User: The target is 5-formyltetrahydrofolate cyclo-ligase from Cyanophyceae.

Target sequence: MGKVDLRRSLIGKRQSMSVGEWRARSDRICEQLQGYTLFTQAKTILAYFSFRQEPDLSPLFTDTNYNWGFPRCVGKSLDWHIWKPEDSVQVGAYGITEPDSYAPTIEPADVDLILVPCVACDYQGFRLGYGGGYYDRLLSSPYWANKPTIGIVFDFAYLPQIPLESWDKPLQAVITENH

Starting minibinder sequence: GALEELKKYLKELREAVEKLRKAFEKAKEEEKEELLKKVRKVLAKFFFIRYKKFKEYRKTKAGRKVFYKFMEALIKIQQLFDEIYAGRGPAPPG

This is the structural model for those sequences.
Amino acid sequence: MGKVDLRRSLIGKRQSMSVGEWRARSDRICEQLQGYTLFTQAKTILAYFSFRQEPDLSPLFTDTNYNWGFPRCVGKSLDWHIWKPEDSVQVGAYGITEPDSYAPTIEPADVDLILVPCVACDYQGFRLGYGGGYYDRLLSSPYWANKPTIGIVFDFAYLPQIPLESWDKPLQAVITENH
Amino acid sequence: GALEELKKYLKELREAVEKLRKAFEKAKEEEKEELLKKVRKVLAKFFFIRYKKFKEYRKTKAGRKVFYKFMEALIKIQQLFDEIYAGRGPAPPG
């Protein structure tokens, strides 16, 4: 199955979950993260706002032991901004929630961990995204390439193997609601 | 209280979803960009509910039920965005 067909299939599965099941699986992922050393030892964490029923990590964002950063699309790239639950948001061209452009930026040097949303991940840590290439470009940049990464995906989209390109780079870890 | 507040937000969001869905059904191609602007405003307006009073809204069984209906309505407005947006631009990040 090619990448386009795999994306469609897995997004369809994700969207077929009831809201209750989606919330329950997302809560279990939050619990898994809270027990994971890369997460518990981080101070500044780059996360994401849930989009199209991705795992929703929002219960974690009120924890003031961490500095939370969130992405804003700028051309083909991502800028990263500090955001707290009381801060405003905007909705970008793709319908994705983002921090406002004037929110304080986060420099790569200050980042301890990147939580990466995935359509799928495989057992080797390779990820399938939406096809826009934003995280692929981010993670290939010399400023970001060596940052610790955790792929966030529901268990049904954690597969033995996904289609790979020669330039694909695996994530450091993958967390699902089951592991 | 928090339950009555959430019910008011749910009613408002559902009305917005219904109105915008009907507008999309009648929309000509040139009207779709304006619809996307309206959908973005609704998405941004109700986003904070997920984070600000998350625990308060889910304290009771009744609150959890209304909260899940609210999340369903948010999913529906996002789906409407996706339907209007389809074929208009590049794939989103992620």

All structures and binding outcomes here are predicted by a computer model rather than measured.

The first variant is R40I/P92M. Binder R40, in helix 2, touches target V91 and hydrogen-bonds to the backbone of target G92 and A93. Binder P92, in the tail loop, lies against target F51, Y94 and Y130. What happens?

Reply: Predicted binding is far weaker, so the starting design remains the parent, the best so far. I40 keeps V91 but cannot make the hydrogen bonds, while M92 keeps proline's partners and adds target R52 and I96. The lost bonds or a looser tail could be responsible.

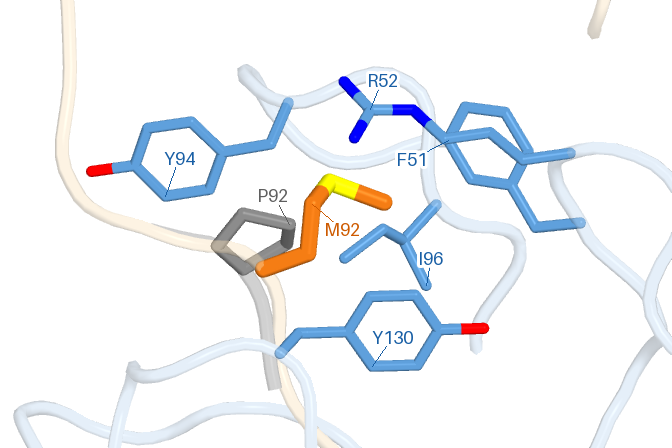
P92M near target F51, Y94 and Y130, with the old side chain gray, the new one orange and target residues blue. Throughout, dashed lines are the polar contacts of just the one model drawn; a bond that most other predictions lack is treated as absent in the text.

User: What about R50K/E72R? Binder R50 in helix 2 forms a salt bridge with target D56, and binder E72 in helix 3 touches target V19.

Reply: The pair is predicted to be neutral, and the parent stays. K50 keeps the bridge and R72 still meets V19, although the tail loses contact with target C73 and R127. Lysine seems able to supply the charge that D56 pairs with.

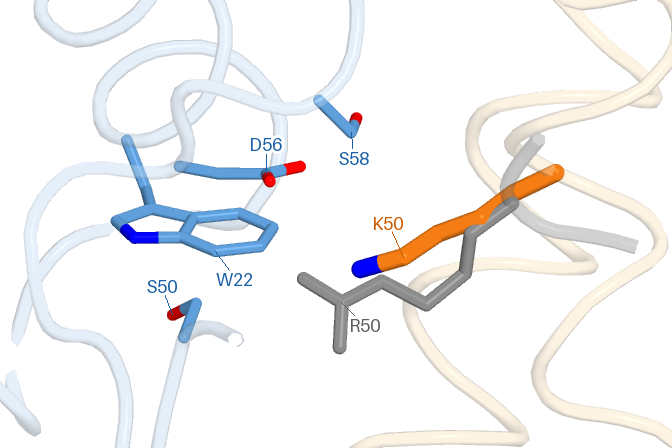
R50K beside target W22, S50, D56 and S58.

User: Binder Q78 in helix 3 rests on target F51, while binder A91 in the tail only grazes target Y94, Y130, G131, G132 and Y134. How does Q78N/A91N fare?

Reply: Computed binding goes down, and the pair is dropped. N91 settles against G131, but N78 loses F51 and just brushes target G95. The shorter amide may lack the reach, though either substitution could carry the cost.

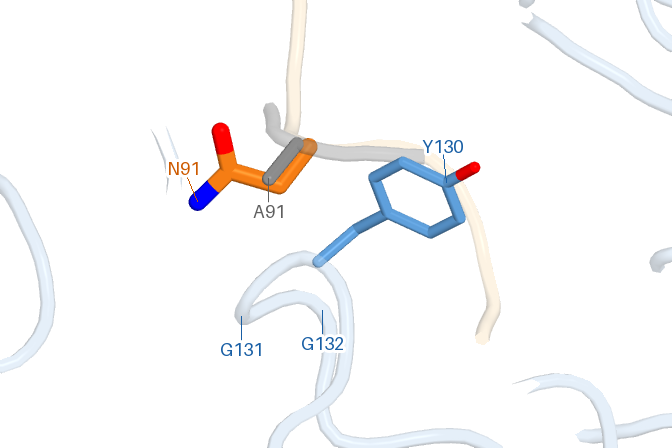
A91N beside target Y130, G131 and G132.

User: What does R40H do alone, replacing the arginine that meets target V91, G92 and A93?

Reply: It is strongly disfavored by the calculation and is not kept. Histidine touches V91 without bonding to the backbone. That loss may contribute, and a rigid ring may also sit poorly against this target loop.

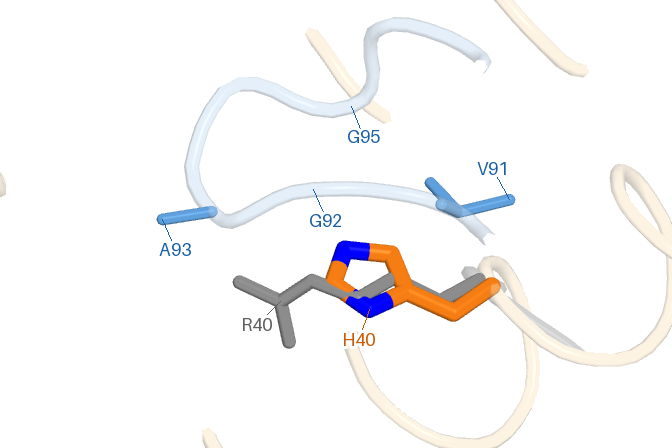
R40H with target V91, G92, A93 and G95.

User: R40S/R58Y changes that arginine along with binder R58 in helix 2, which bridges to target D27 and lies against the like-charged target R23. What is the result?

Reply: Predicted binding is about the same, so the parent stands. S40 keeps only target V91, Y58 touches R23 without the bridge or the repulsion, and binder F48 gains target D87 and S88. Either a small residue at 40 is tolerated or the other changes compensate.

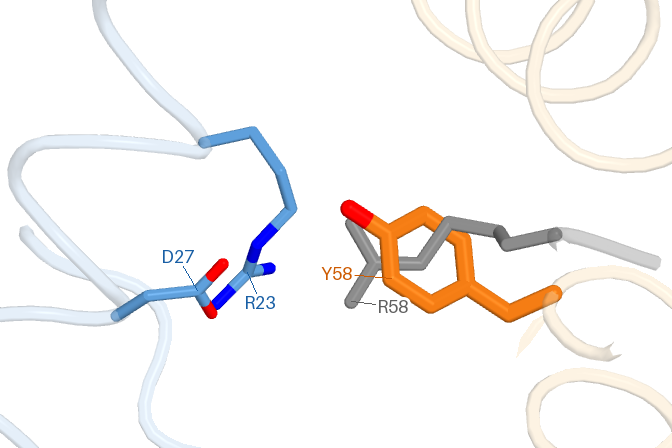
R58Y with target R23 and D27.

User: And L43F/D82H? Binder L43 in helix 2 contacts target V91, and binder D82 in helix 3 pairs with target R52.

Reply: This variant is less likely to bind, by the model, and is set aside. F43 still meets V91, while H82 leans on R52 with no salt bridge. The lost charge pair is a plausible cause, but it cannot be separated from the added bulk at 43.

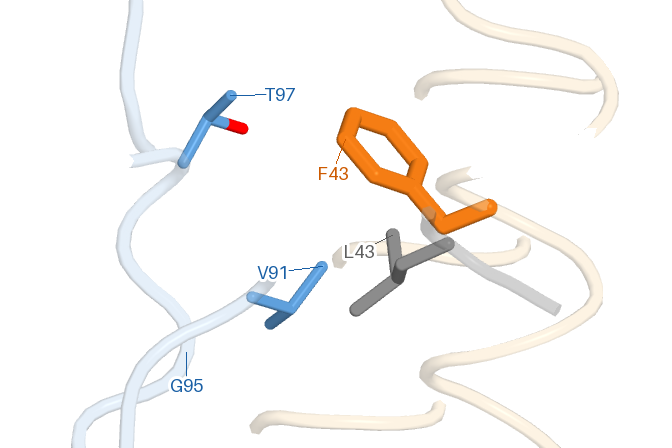
L43F near target V91, G95 and T97.

User: Binder Y51 in helix 2 touches target S58, F61 and W83. Binder P93 in the tail touches target C73, Y94, I96 and Y134. What comes of Y51L/P93M?

Reply: Computed binding hardly moves, and the parent is retained. L51 lets go of F61. M93 trades Y94 for target P71 and L78, while binder G94 loses its hydrogen bonds to target R127 and Y130. New nonpolar contact may offset the losses.

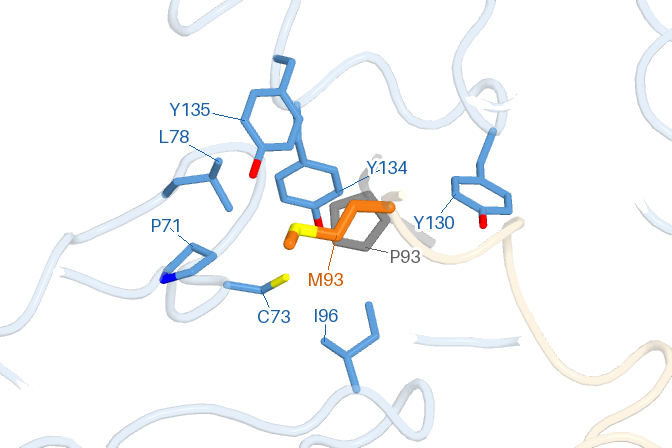
P93M among target P71, C73, L78, I96 and Y134.

User: How about K52N/F81K? Binder K52 in helix 2 forms a salt bridge with target E86, and binder F81 in helix 3 lies against target Y94 and G95.

Reply: The calculation neither favors nor disfavors it, leaving the parent in place. N52 hydrogen-bonds to the backbone of target P85. K81 keeps G95, loses Y94 and sits near the positive target R52. Contacts also shift along helix 2, so gains and losses may cancel.

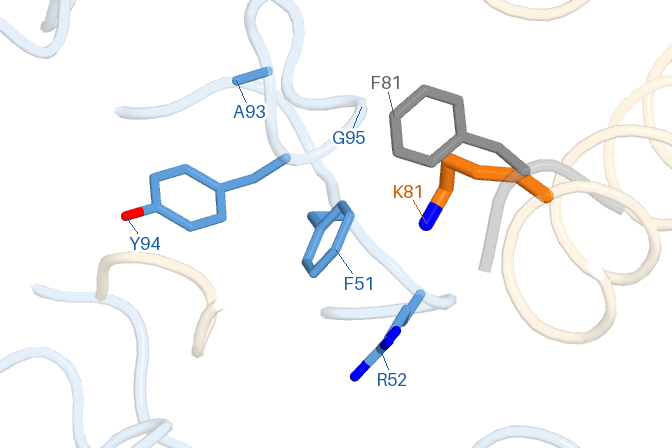
F81K near target R52, Y94 and G95.

User: Binder F54 in helix 2 rests against target R23 and P59. What does F54S do?

Reply: It is predicted to be neutral and is not carried forward. Serine makes no lasting target contact, while binder R50 and Y51 gain hydrogen bonds to target S58 and P85, respectively. The phenyl ring appears dispensable.

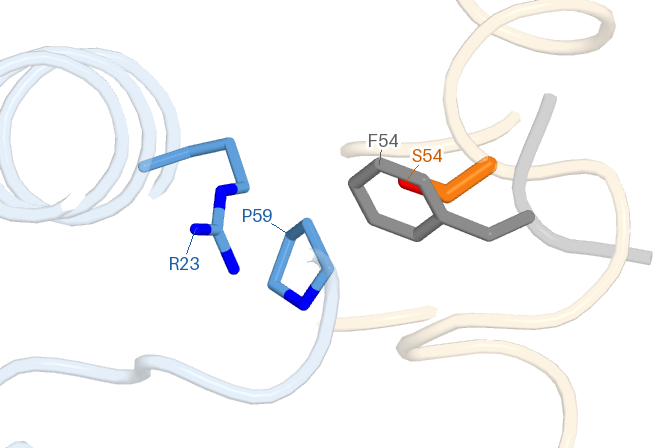
F54S with target R23 and P59.

User: And I75T, where the binder's isoleucine in helix 3 sits against target Q53?

Reply: Computed binding falls sharply, so isoleucine stays. Threonine only skims target V19 and Q53. Being smaller and more polar, it probably fails to fill the space that isoleucine occupies.

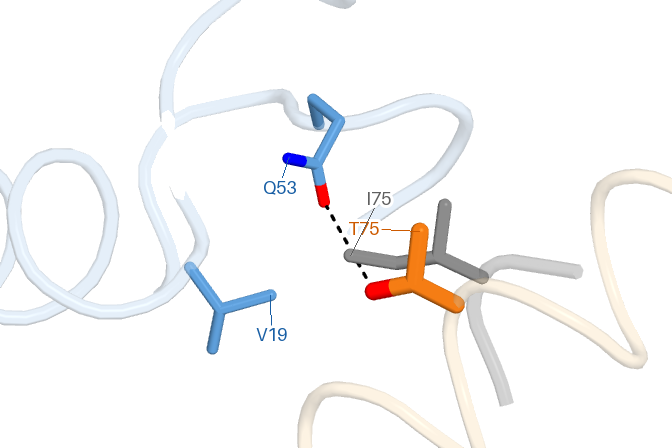
I75T with target V19 and Q53.

User: What about R40N, at the arginine that touches target V91 and bonds to the neighboring backbone?

Reply: Predicted binding is weaker, though the drop is smaller than with histidine, and R40 remains. Asparagine keeps V91 but makes no backbone bonds. Arginine's reach probably helps, yet the neutral variant containing serine suggests that the cost depends on the replacement and its accompanying changes.

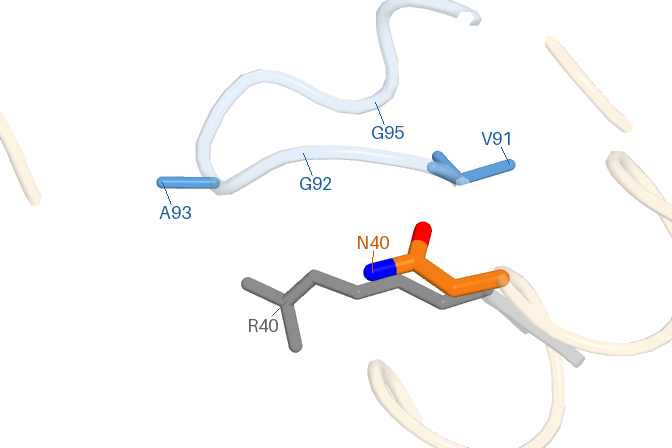
R40N beside target V91, G92, A93 and G95.

User: Q78M replaces the binder glutamine that rests on target F51. How does it compare?

Reply: It is predicted to be highly deleterious and is discarded. Methionine finds no stable partner on the target. Since it is about as long as glutamine, length alone seems insufficient, and the position may need an amide at that reach.

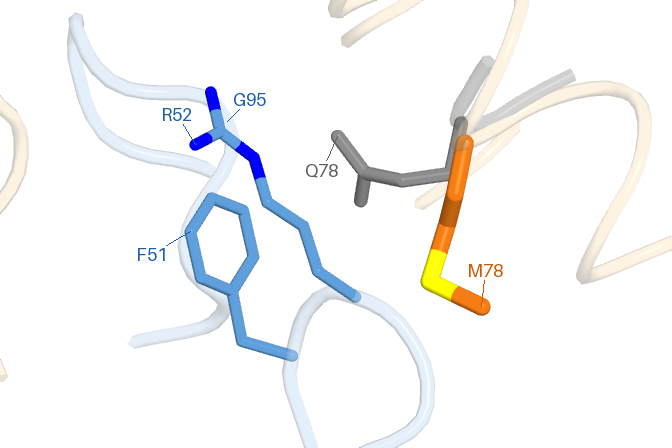
Q78M near target F51, R52 and G95.

User: What happens with F81L, at the binder ring lying against target Y94 and G95?

Reply: The calculation disfavors it, so the parent is unchanged. Leucine loses Y94 and scarcely reaches G95. A branched side chain may fit this loop less well than a flat ring, although lysine is tolerated here alongside K52N.

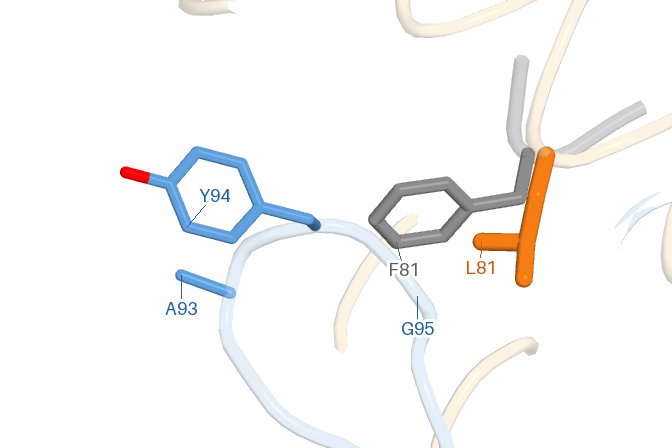
F81L beside target A93, Y94 and G95.

User: R50K/F54Q alters the binder's bridge to target D56 and its ring against target R23 and P59. What is the outcome?

Reply: Computed binding goes up, and this variant becomes the parent. K50 keeps the bridge, while Q54 retains P59 and hydrogen-bonds to target S58. Binder F48 gains target D87 and S88 as binder F47 loses target F49, V89 and T97, a shift also seen in the neutral K52N/F81K. Glutamine's hydrogen bond is a plausible source of the gain, but F54Q is not tested alone.

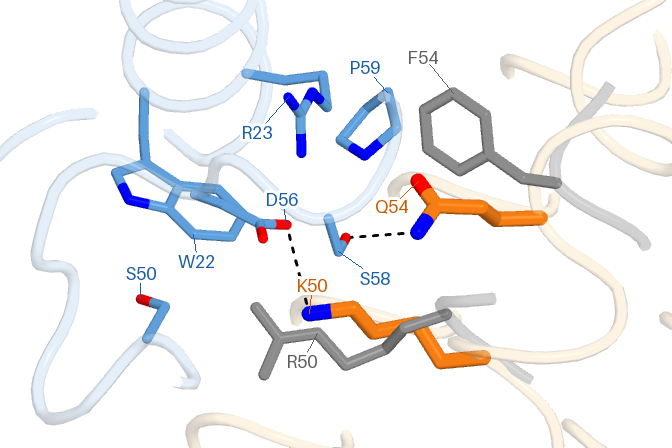
R50K/F54Q with target R23, D56, S58 and P59.

User: On that parent, what does F81H do where the binder's phenylalanine meets target Y94 and G95?

Reply: It is favored by the calculation and joins the parent. Histidine keeps both contacts, and binder R40 now touches target A93 and bonds to its backbone, in place of the parent's bond to target V91. A ring that is still flat but more polar may suit the backbone groups of this loop.

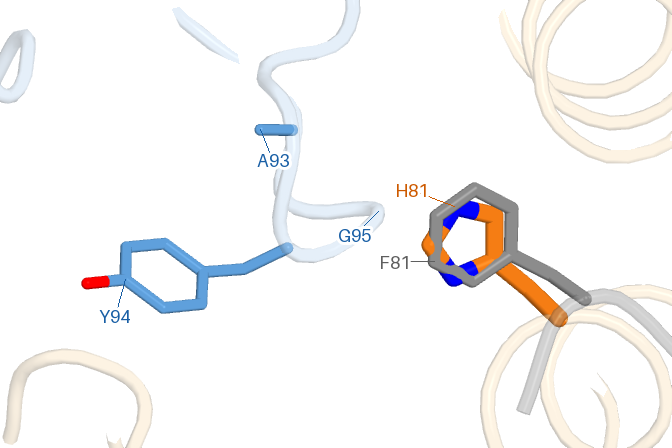
F81H beside target A93, Y94 and G95.

User: Binder Y68 in helix 3 lies against V19, G20 and R23 of a target helix. How does Y68L fare?

Reply: Predicted binding is stronger, and the substitution is kept. Leucine touches the same residues, while binder K55 loses a hydrogen bond to target T62 and binder R58 no longer rests on R23. A compact side chain may fit the helix more easily, but the contacts do not explain the gain.

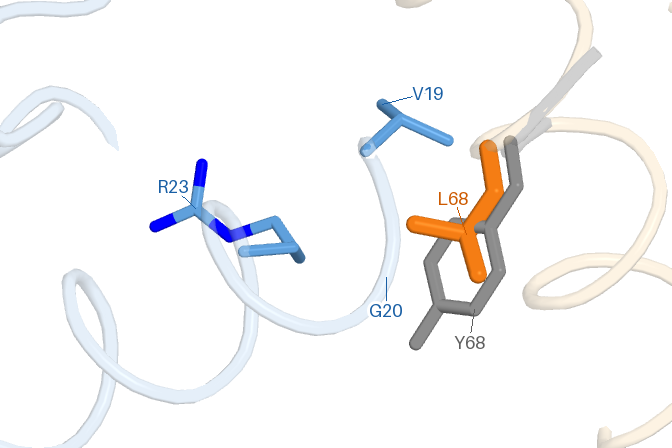
Y68L against target V19, G20 and R23.

User: Which design is best overall?

Reply: It is R50K/F54Q/Y68L/F81H, with far stronger predicted binding than the start and a confidently modelled interface.

Its sequence is: GALEELKKYLKELREAVEKLRKAFEKAKEEEKEELLKKVRKVLAKFFFIKYKKQKEYRKTKAGRKVFLKFMEALIKIQQLHDEIYAGRGPAPPG

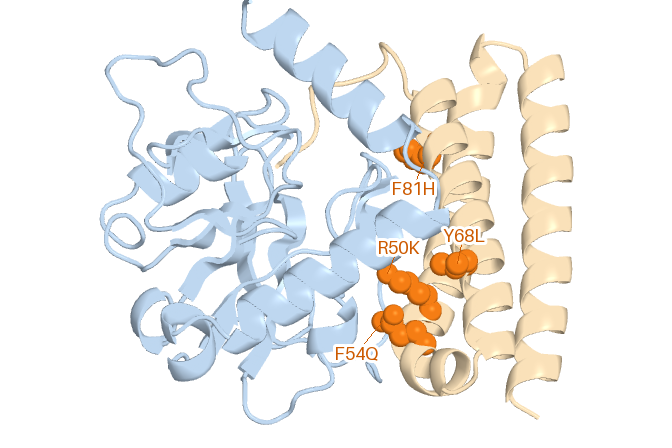
The whole final complex, with the target pale blue, the binder pale orange and side chains that differ from the start as orange spheres.

User: What does this target want from a binder?

Reply: The predictions most clearly favor keeping binder R40, I75 and Q78. These provide a long hydrogen-bond donor for the target backbone around A93, a hydrophobic side chain against target Q53, and an amide that reaches target F51 and, in the best design, the backbone of target R52.

They also favor a flat, polar ring at binder 81 against target Y94 and G95, and leucine at binder 68 against target V19, G20 and R23. Binder K50 and Q54 are favored as a pair, offering a positive charge to target D56 and a hydrogen bond to target S58. The acid at binder 82, facing target R52, and the proline-rich tail along target Y94, Y130 and Y134 may be worth keeping, though the evidence comes only from paired substitutions.

The changes to avoid, by the model, are histidine or asparagine at binder 40, threonine at 75, methionine at 78 and leucine at 81. Each gives up hydrogen bonds or close contact with the target.